# Fitting a helical minibinder to a YdaS family protein

This site, on a YdaS family helix-turn-helix protein from Sphingomonas, places basic side chains and an acidic one near an aromatic loop. A binder must accommodate those charges while covering nonpolar surface, without stranding polar groups away from water.

Target sequence: MDERHLLTALAAFDRALQIAGSQSALARICGCTPGAIYQPRKQGKPLSARFVLKVEAATGVSRHDLRPDFYPRAVEETLHDASVSEKTISVACNQAPLLPKAPADD

Starting minibinder, 87 residues: PDRDLEEIERLVRALDDMSDDELDRALDRIEDLFERLIRAGRRRAVRRVMRLLESQAGGKRGARVRDLITSLDRQYEAARRAARRRQ

All structures and binding outcomes here come from computation, not from measurement.

The binder initially presents helices 2 and 4 to the target, with its Asp24, Asp28 and Glu31 forming salt bridges to target Arg50. Each variant carries two substitutions and is compared with the current lead, which at first is the starting design.

## 1. Asp24 to Glu, Gln75 to Leu

Binder Asp24 lies against target Cys32 and Ala36 and bonds to Thr33 and Arg50. Gln75, on helix 4, rests on target Phe70. With these substitutions, affinity will probably stay put, so the lead stands. The binder shifts: Glu24 keeps the salt bridge but fewer hydrogen bonds, while Leu75 touches target Ala49 and Phe70. Extra nonpolar contact may offset the polar losses.

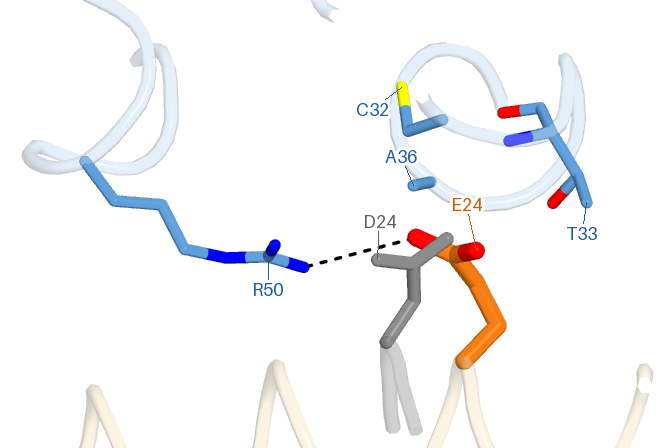
Asp24 to Glu beside target Cys32, Thr33, Ala36 and Arg50, with the old side chain gray, the new one orange and target residues blue. Here and below, any dashes link polar atoms that lie close in one sampled model; the discussion ignores those that don't recur across predictions.

## 2. Asp24 to Glu, Leu27 to Phe

The Asp24 substitution now accompanies one at Leu27, which lies against target Arg50. Predicted target engagement is greatly reduced relative to the current lead, and no reliable binding arrangement emerges. Since Glu24 is tolerated in variant 1, suspicion falls on the bulky ring, alone or in combination.

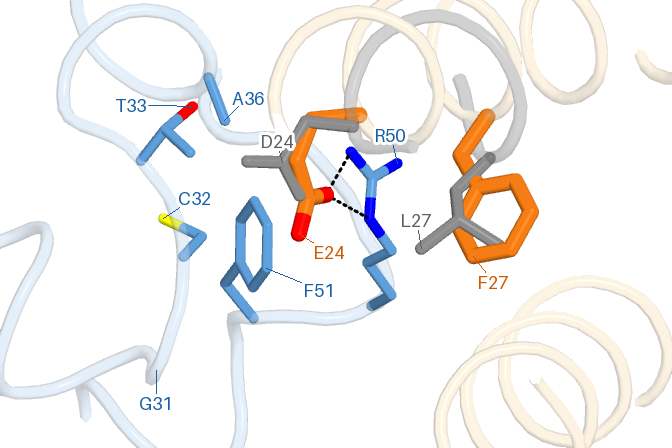
Asp24 to Glu and Leu27 to Phe near target Cys32, Thr33, Ala36, Arg50 and Phe51.

## 3. Ser71 to Tyr, Gln75 to Trp

On helix 4, Ser71 touches target Arg50 and Gln75 touches target Phe70. The modelled interaction suffers. Both new rings reach target Phe70, and Trp75 extends to target Ala96 and Pro97, but the binder moves. Their bulk may prevent the helix from seating well despite the added contact.

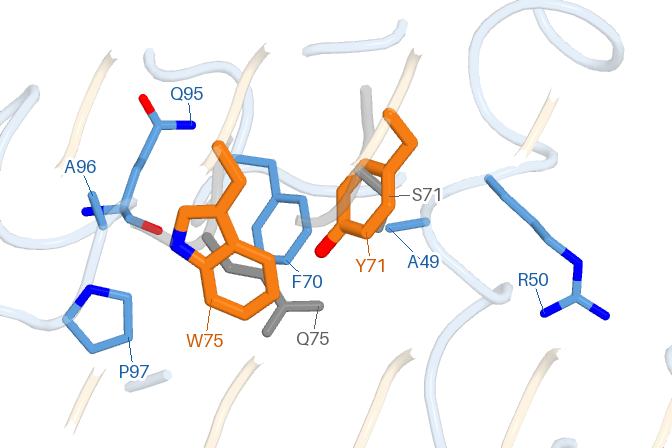
Ser71 to Tyr and Gln75 to Trp with target Ala49, Arg50, Phe70, Ala96 and Pro97.

## 4. Ala40 to Ile, Ser71 to Arg

Binder Ala40 has no stable target contact, whereas Ser71 adjoins target Arg50. In short, the prediction is much worse. The complex cannot be placed with confidence. A long cation beside target Arg50 could cause both crowding and repulsion, although Ile40 may contribute.

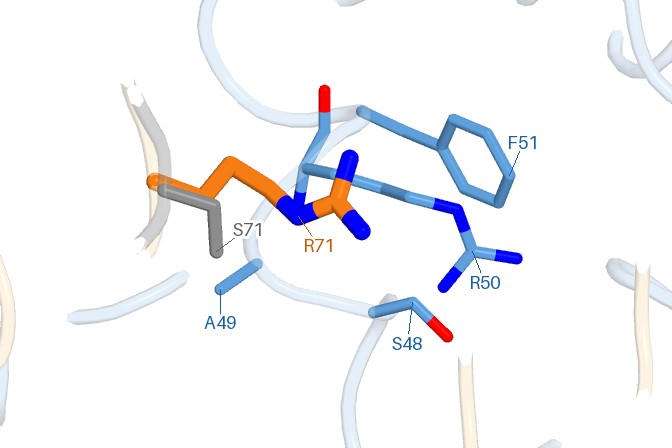
Ser71 to Arg, overlaid on the earlier pose, near target Ser48, Ala49, Arg50 and Phe51.

## 5. Asp28 to Thr, Arg81 to Val

Asp28 hydrogen-bonds to target Ser48 and pairs with target Arg50; Arg81 has no regular partner. The substitutions leave predicted binding about where it was. In a shifted pose, Thr28 hydrogen-bonds to target Arg50 and Val81 meets target Val75. The charge at position 28 may be dispensable, or the new packing may compensate.

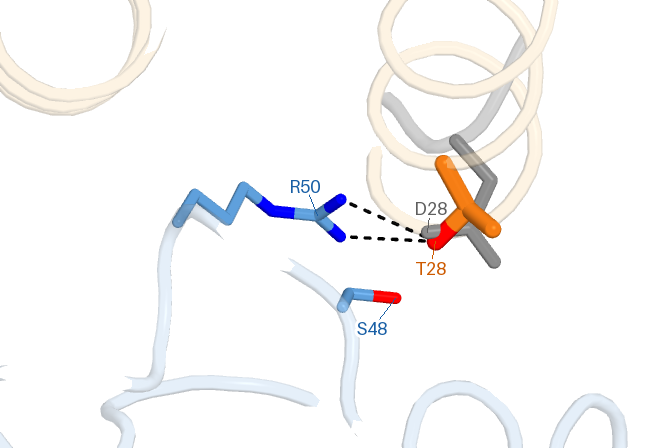
Asp28 to Thr beside target Ser48 and Arg50.

## 6. Glu35 to Met, Leu68 to Ser

Neither Glu35 on helix 2 nor Leu68 on helix 4 holds a steady target contact. With these substitutions, affinity is expected to rise sharply, and the variant becomes the current lead. Met35 settles on target Phe70, while Ser68 only grazes target Arg50. The binder repositions, its Glu31 leaving target Arg50 for Ser48, the Ala49 backbone and Arg67. Flexible, nonpolar methionine plausibly suits the aromatic ring, but the smaller residue at 68 may also permit the move.

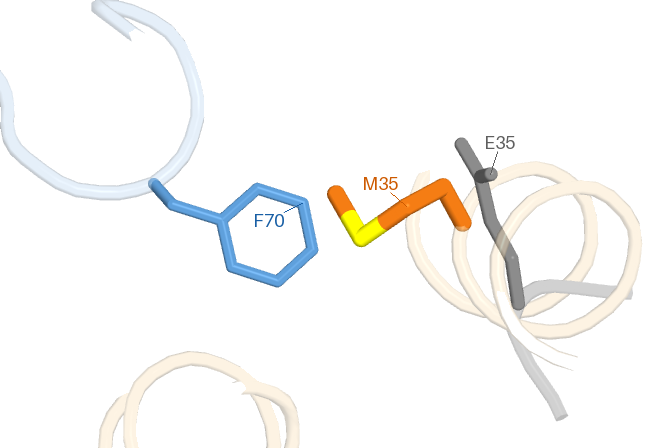
Glu35 to Met beside target Phe70.

## 7. Asp67 to Thr, Arg74 to Ser

In the current lead, Asp67 pairs with target Lys54, while Arg74 hydrogen-bonds to the target's Phe70 backbone and lies on its Tyr71. Computed engagement falls far below the lead's. Thr67 retains a hydrogen bond to the lysine without the charge pairing, and Ser74 scarcely reaches the target. Weakening two anchors on helix 4 probably explains the loss, though their shares are unknown.

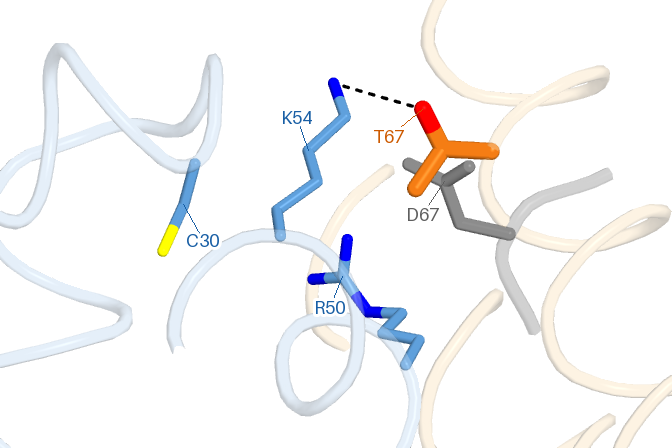
Asp67 to Thr near target Cys30, Arg50 and Lys54.

## 8. Leu27 to Ala, Asp32 to Tyr

Binder Leu27 covers part of target Arg50, and Asp32 forms a salt bridge with target Lys45. The predicted interaction suffers badly, with no dependable docking geometry. Both variants altering Leu27 end this way, suggesting that its size suits the arginine's hydrocarbon stem. Tyr32 could also be responsible.

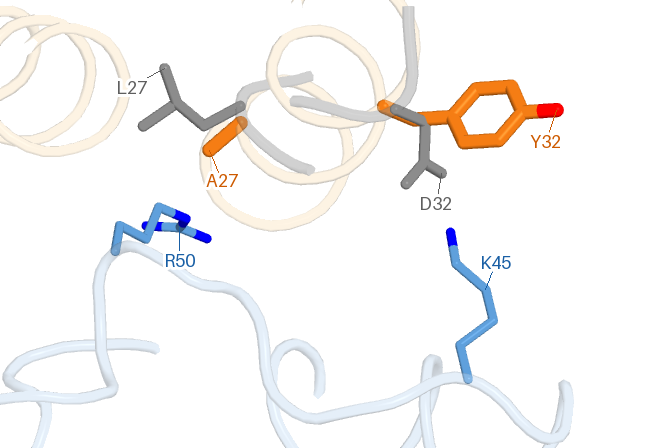
Asp32 to Tyr and Leu27 to Ala, overlaid on the earlier pose, with target Lys45 and Arg50.

## 9. Asp32 to Glu, Ser71 to Ala

Asp32 pairs with target Lys45, and Ser71 now sits against target Ala49 and Phe70. In a word, the forecast is neutral, and the lead stays. Glu32 hardly meets the lysine, while Ala71 keeps contact with target Ala49. Neither the salt bridge nor the serine hydroxyl appears essential.

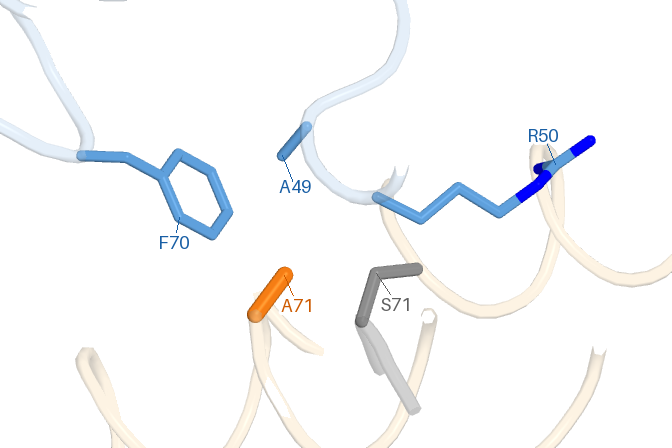
Ser71 to Ala among target Ala49, Arg50 and Phe70.

## 10. Asp32 to Arg, Ser71 to Gly

These substitutions reverse the binder charge facing target Lys45 and remove the side chain touching target Ala49 and Phe70. They leave modelled binding essentially unchanged. Arg32 lies near the like-charged lysine, and Gly71 just brushes target Phe70 and Tyr71. Water may screen the charges, while position 71 seems mainly to need a small residue.

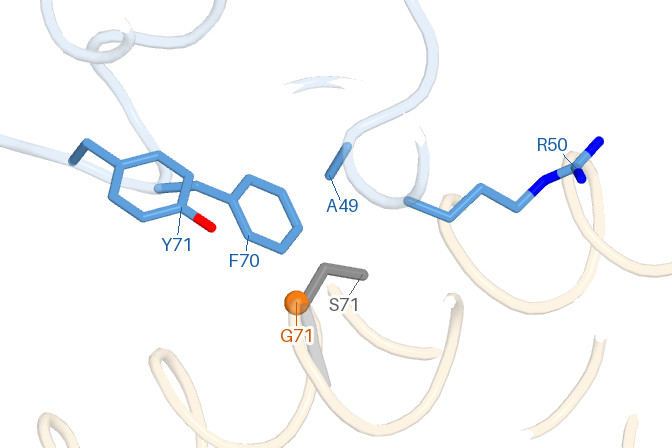
Ser71 to Gly near target Ala49, Arg50, Phe70 and Tyr71.

## 11. Met35 to Arg, Gln75 to Asn

Met35 and Gln75 both contact target Phe70, and Gln75 also hydrogen-bonds to the target's Asp69 backbone. With this pair, affinity will probably decrease. Arg35 gains a salt bridge to target Asp69 but approaches target Arg67, and the shorter Asn75 loses the backbone bond. Repulsion and lost reach may outweigh the new ion pair.

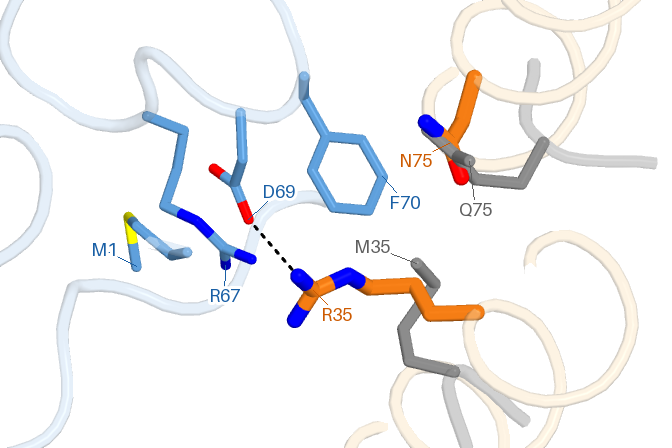
Met35 to Arg and Gln75 to Asn with target Arg67, Asp69 and Phe70.

## 12. Asp28 to Ser, Arg74 to Phe

Asp28 binds target Ser48 and Arg50, while Arg74 engages target Phe70 and Tyr71. Predicted engagement is sharply reduced. Ser28 hydrogen-bonds to both former partners, and Phe74 lies against both aromatic residues but cannot bond to the backbone. Because variant 5 tolerates an uncharged residue at 28, losing Arg74 is the likelier cause.

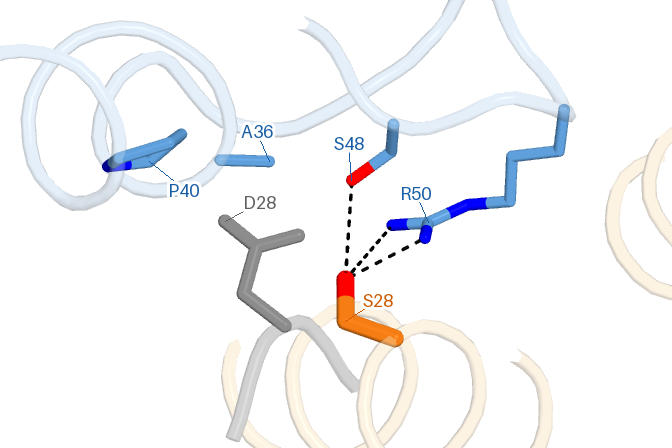
Asp28 to Ser near target Ala36, Pro40, Ser48 and Arg50.

## 13. Met35 to His, Gln75 to Val

The two binder residues flanking target Phe70 change again, including the glutamine bonded to the Asp69 backbone. The computed interaction is largely unaffected, so the lead remains. As the binder shifts, His35 contacts target Asp69 and Phe70, and Val75 contacts target Ala49, Arg50 and Phe70. Histidine, usually uncharged, may stand in for methionine, while valine's packing may replace the hydrogen bond.

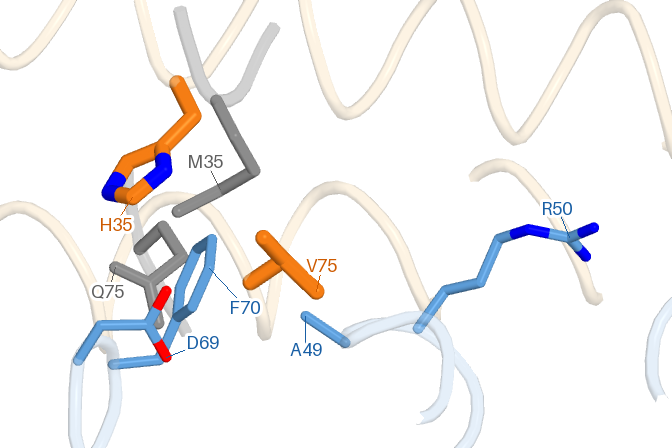
Gln75 to Val and Met35 to His near target Ala49, Arg50, Asp69 and Phe70, with the old binder overlaid on the new pose.

## 14. Arg64 to Ala, Arg81 to Gln

Arg64 hydrogen-bonds to the backbone of target Gly31, while Arg81 has no lasting contact. In a word, the prediction is better, and this variant becomes the current lead. Neither new residue steadily touches the target, although binder Asp24 regains contact with target Cys32. The contacts offer little explanation; removing two positive charges may favor approach to a basic site.

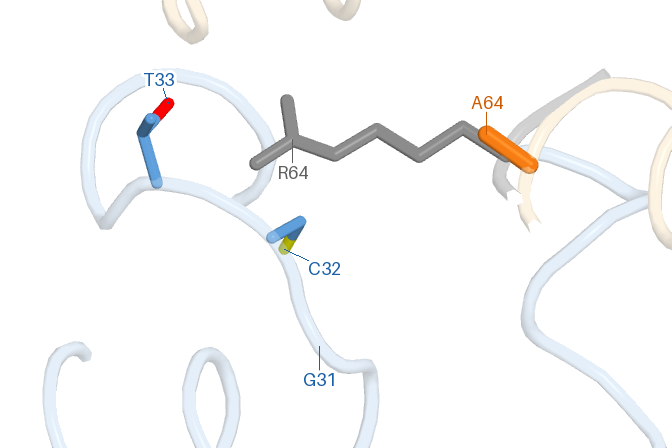
Arg64 to Ala near target Gly31, Cys32 and Thr33.

## 15. Asp24 to Glu, Ala82 to Arg

Asp24 holds its network with target Cys32, Thr33, Ala36 and Arg50, and Ala82 has no fixed partner. The substitutions greatly weaken the predicted interaction. In a displaced pose, Glu24 keeps only its Ala36 contact and Arg50 salt bridge, while Arg82 skims target Val75 and Glu76. The lost hydrogen bonds may matter, but variant 1 tolerates Glu24, so the changed background or added positive charge probably contributes.

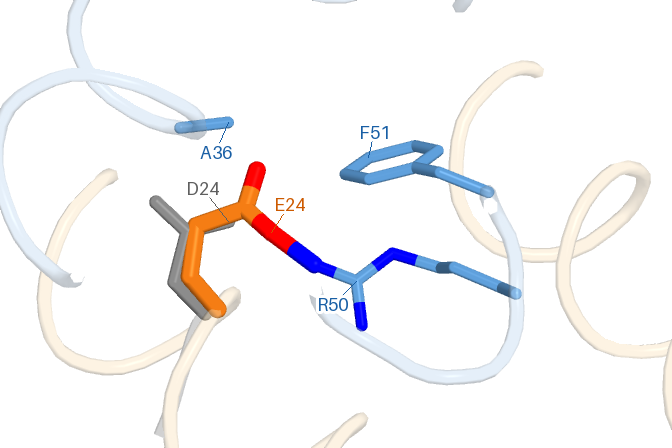
Asp24 to Glu near target Ala36, Arg50 and Phe51, with the old binder overlaid on the new pose.

## 16. Asp32 to Glu, Ser71 to Ala

The substitutions of variant 9 return on the current lead, where Asp32 still pairs with target Lys45 and Ser71 touches target Ala49 and Phe70. Affinity will probably hold steady, and neither is retained. Glu32 again makes only marginal contact, while Ala71 preserves both of serine's partners, supporting a preference for small size.

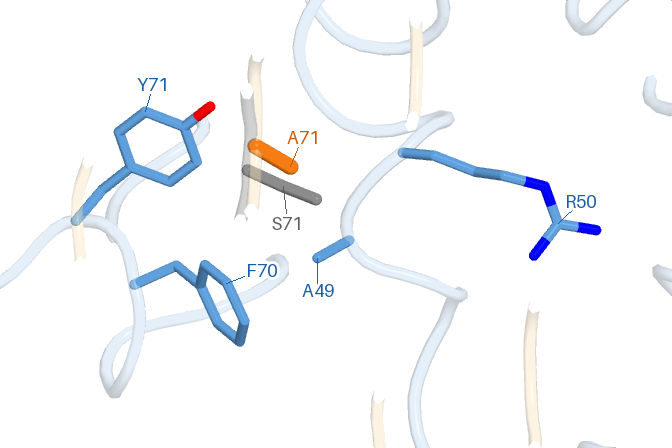
Ser71 to Ala with target Ala49, Arg50, Phe70 and Tyr71.

## 17. Asp20 to Asn, Met35 to Glu

Asp20 lightly touches target Thr33, and Met35 rests on target Phe70. Modelled engagement is reduced relative to the current lead. Asn20 remains peripheral. Glu35 leaves the ring, bonds to the backbone of target Met1 and lies near the like-charged target Asp69. This reversal suggests that methionine supplies some of the gain in variant 6, though the accompanying substitution prevents a clean test.

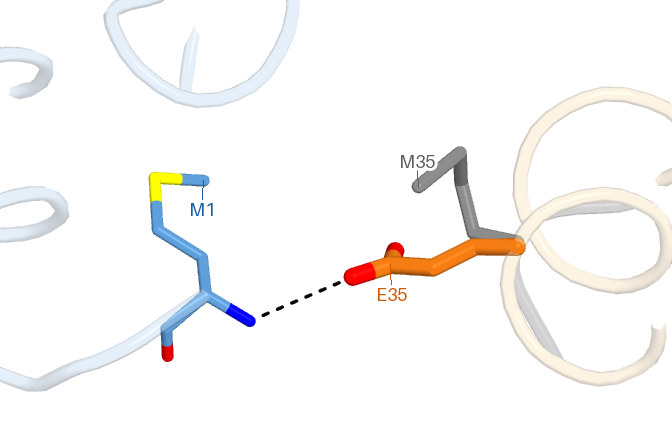
Met35 to Glu beside target Met1, with the old binder overlaid on the new pose.

## 18. Asp32 to Glu, Arg85 to Ala

Asp32 pairs with target Lys45, whereas Arg85, near the binder's end, has no consistent contact. The predicted interaction suffers severely. Neither new residue holds the target, the binder shifts, and its Arg74 loses the bond to the target's Phe70 backbone. Glu32 is tolerated in variants 9 and 16, so an indirect effect of Ala85 is possible, but the contacts do not explain so large a loss.

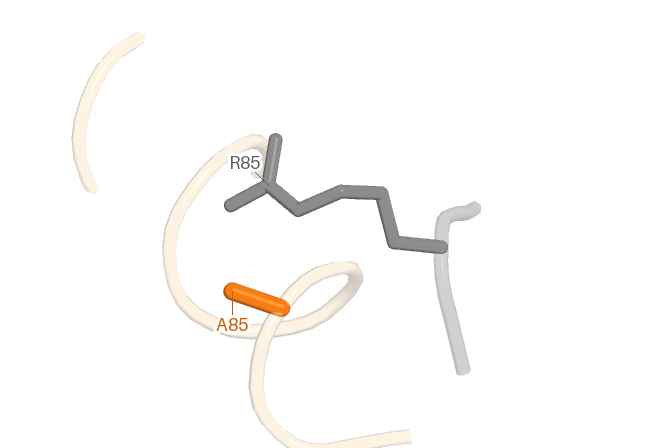
Arg85 to Ala, with the old binder overlaid on the new pose and no target residue close enough to show.

## What the target wants from a binder

The best design is variant 14, carrying Glu35 to Met, Leu68 to Ser, Arg64 to Ala and Arg81 to Gln. Its interface is confidently modelled, and its predicted binding is far better than the starting design's.

Final sequence: PDRDLEEIERLVRALDDMSDDELDRALDRIEDLFMRLIRAGRRRAVRRVMRLLESQAGGKRGAAVRDSITSLDRQYEAARQAARRRQ

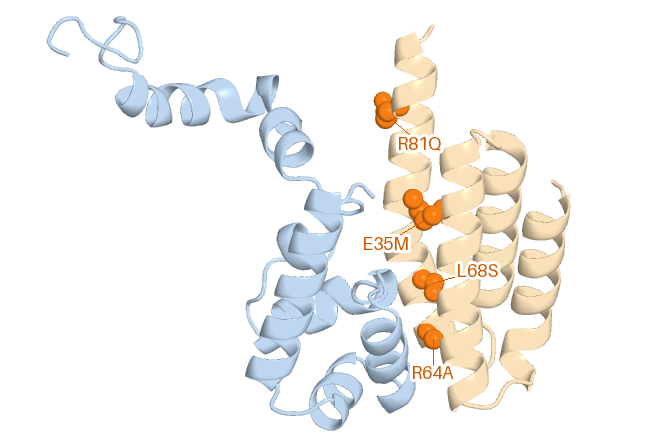
The final complex, with the target pale blue, the binder pale orange and side chains differing from the start as orange spheres.

On helix 2, the predictions favor Asp24 bridging target Thr33 and Arg50, a medium-sized nonpolar Leu27 against that arginine, and a hydrogen-bonding residue at 28. Glu31 pairs with target Arg67. Position 35 favors an uncharged side chain, such as methionine, on target Phe70, while the charge at 32 appears negotiable.

On helix 4, they favor Asp67 opposite target Lys54, a small residue at 71, and Arg74 reaching the target's Phe70 backbone. Position 75 accepts glutamine or a modest aliphatic side chain. Ser68, Ala64 and Gln81 accompany the predicted gains.

The predictions discourage resizing Leu27, lengthening Asp24, placing charge at 35, crowding 71 and 75, and replacing Arg74. Because every substitution comes with a partner, these preferences remain inferences about individual positions.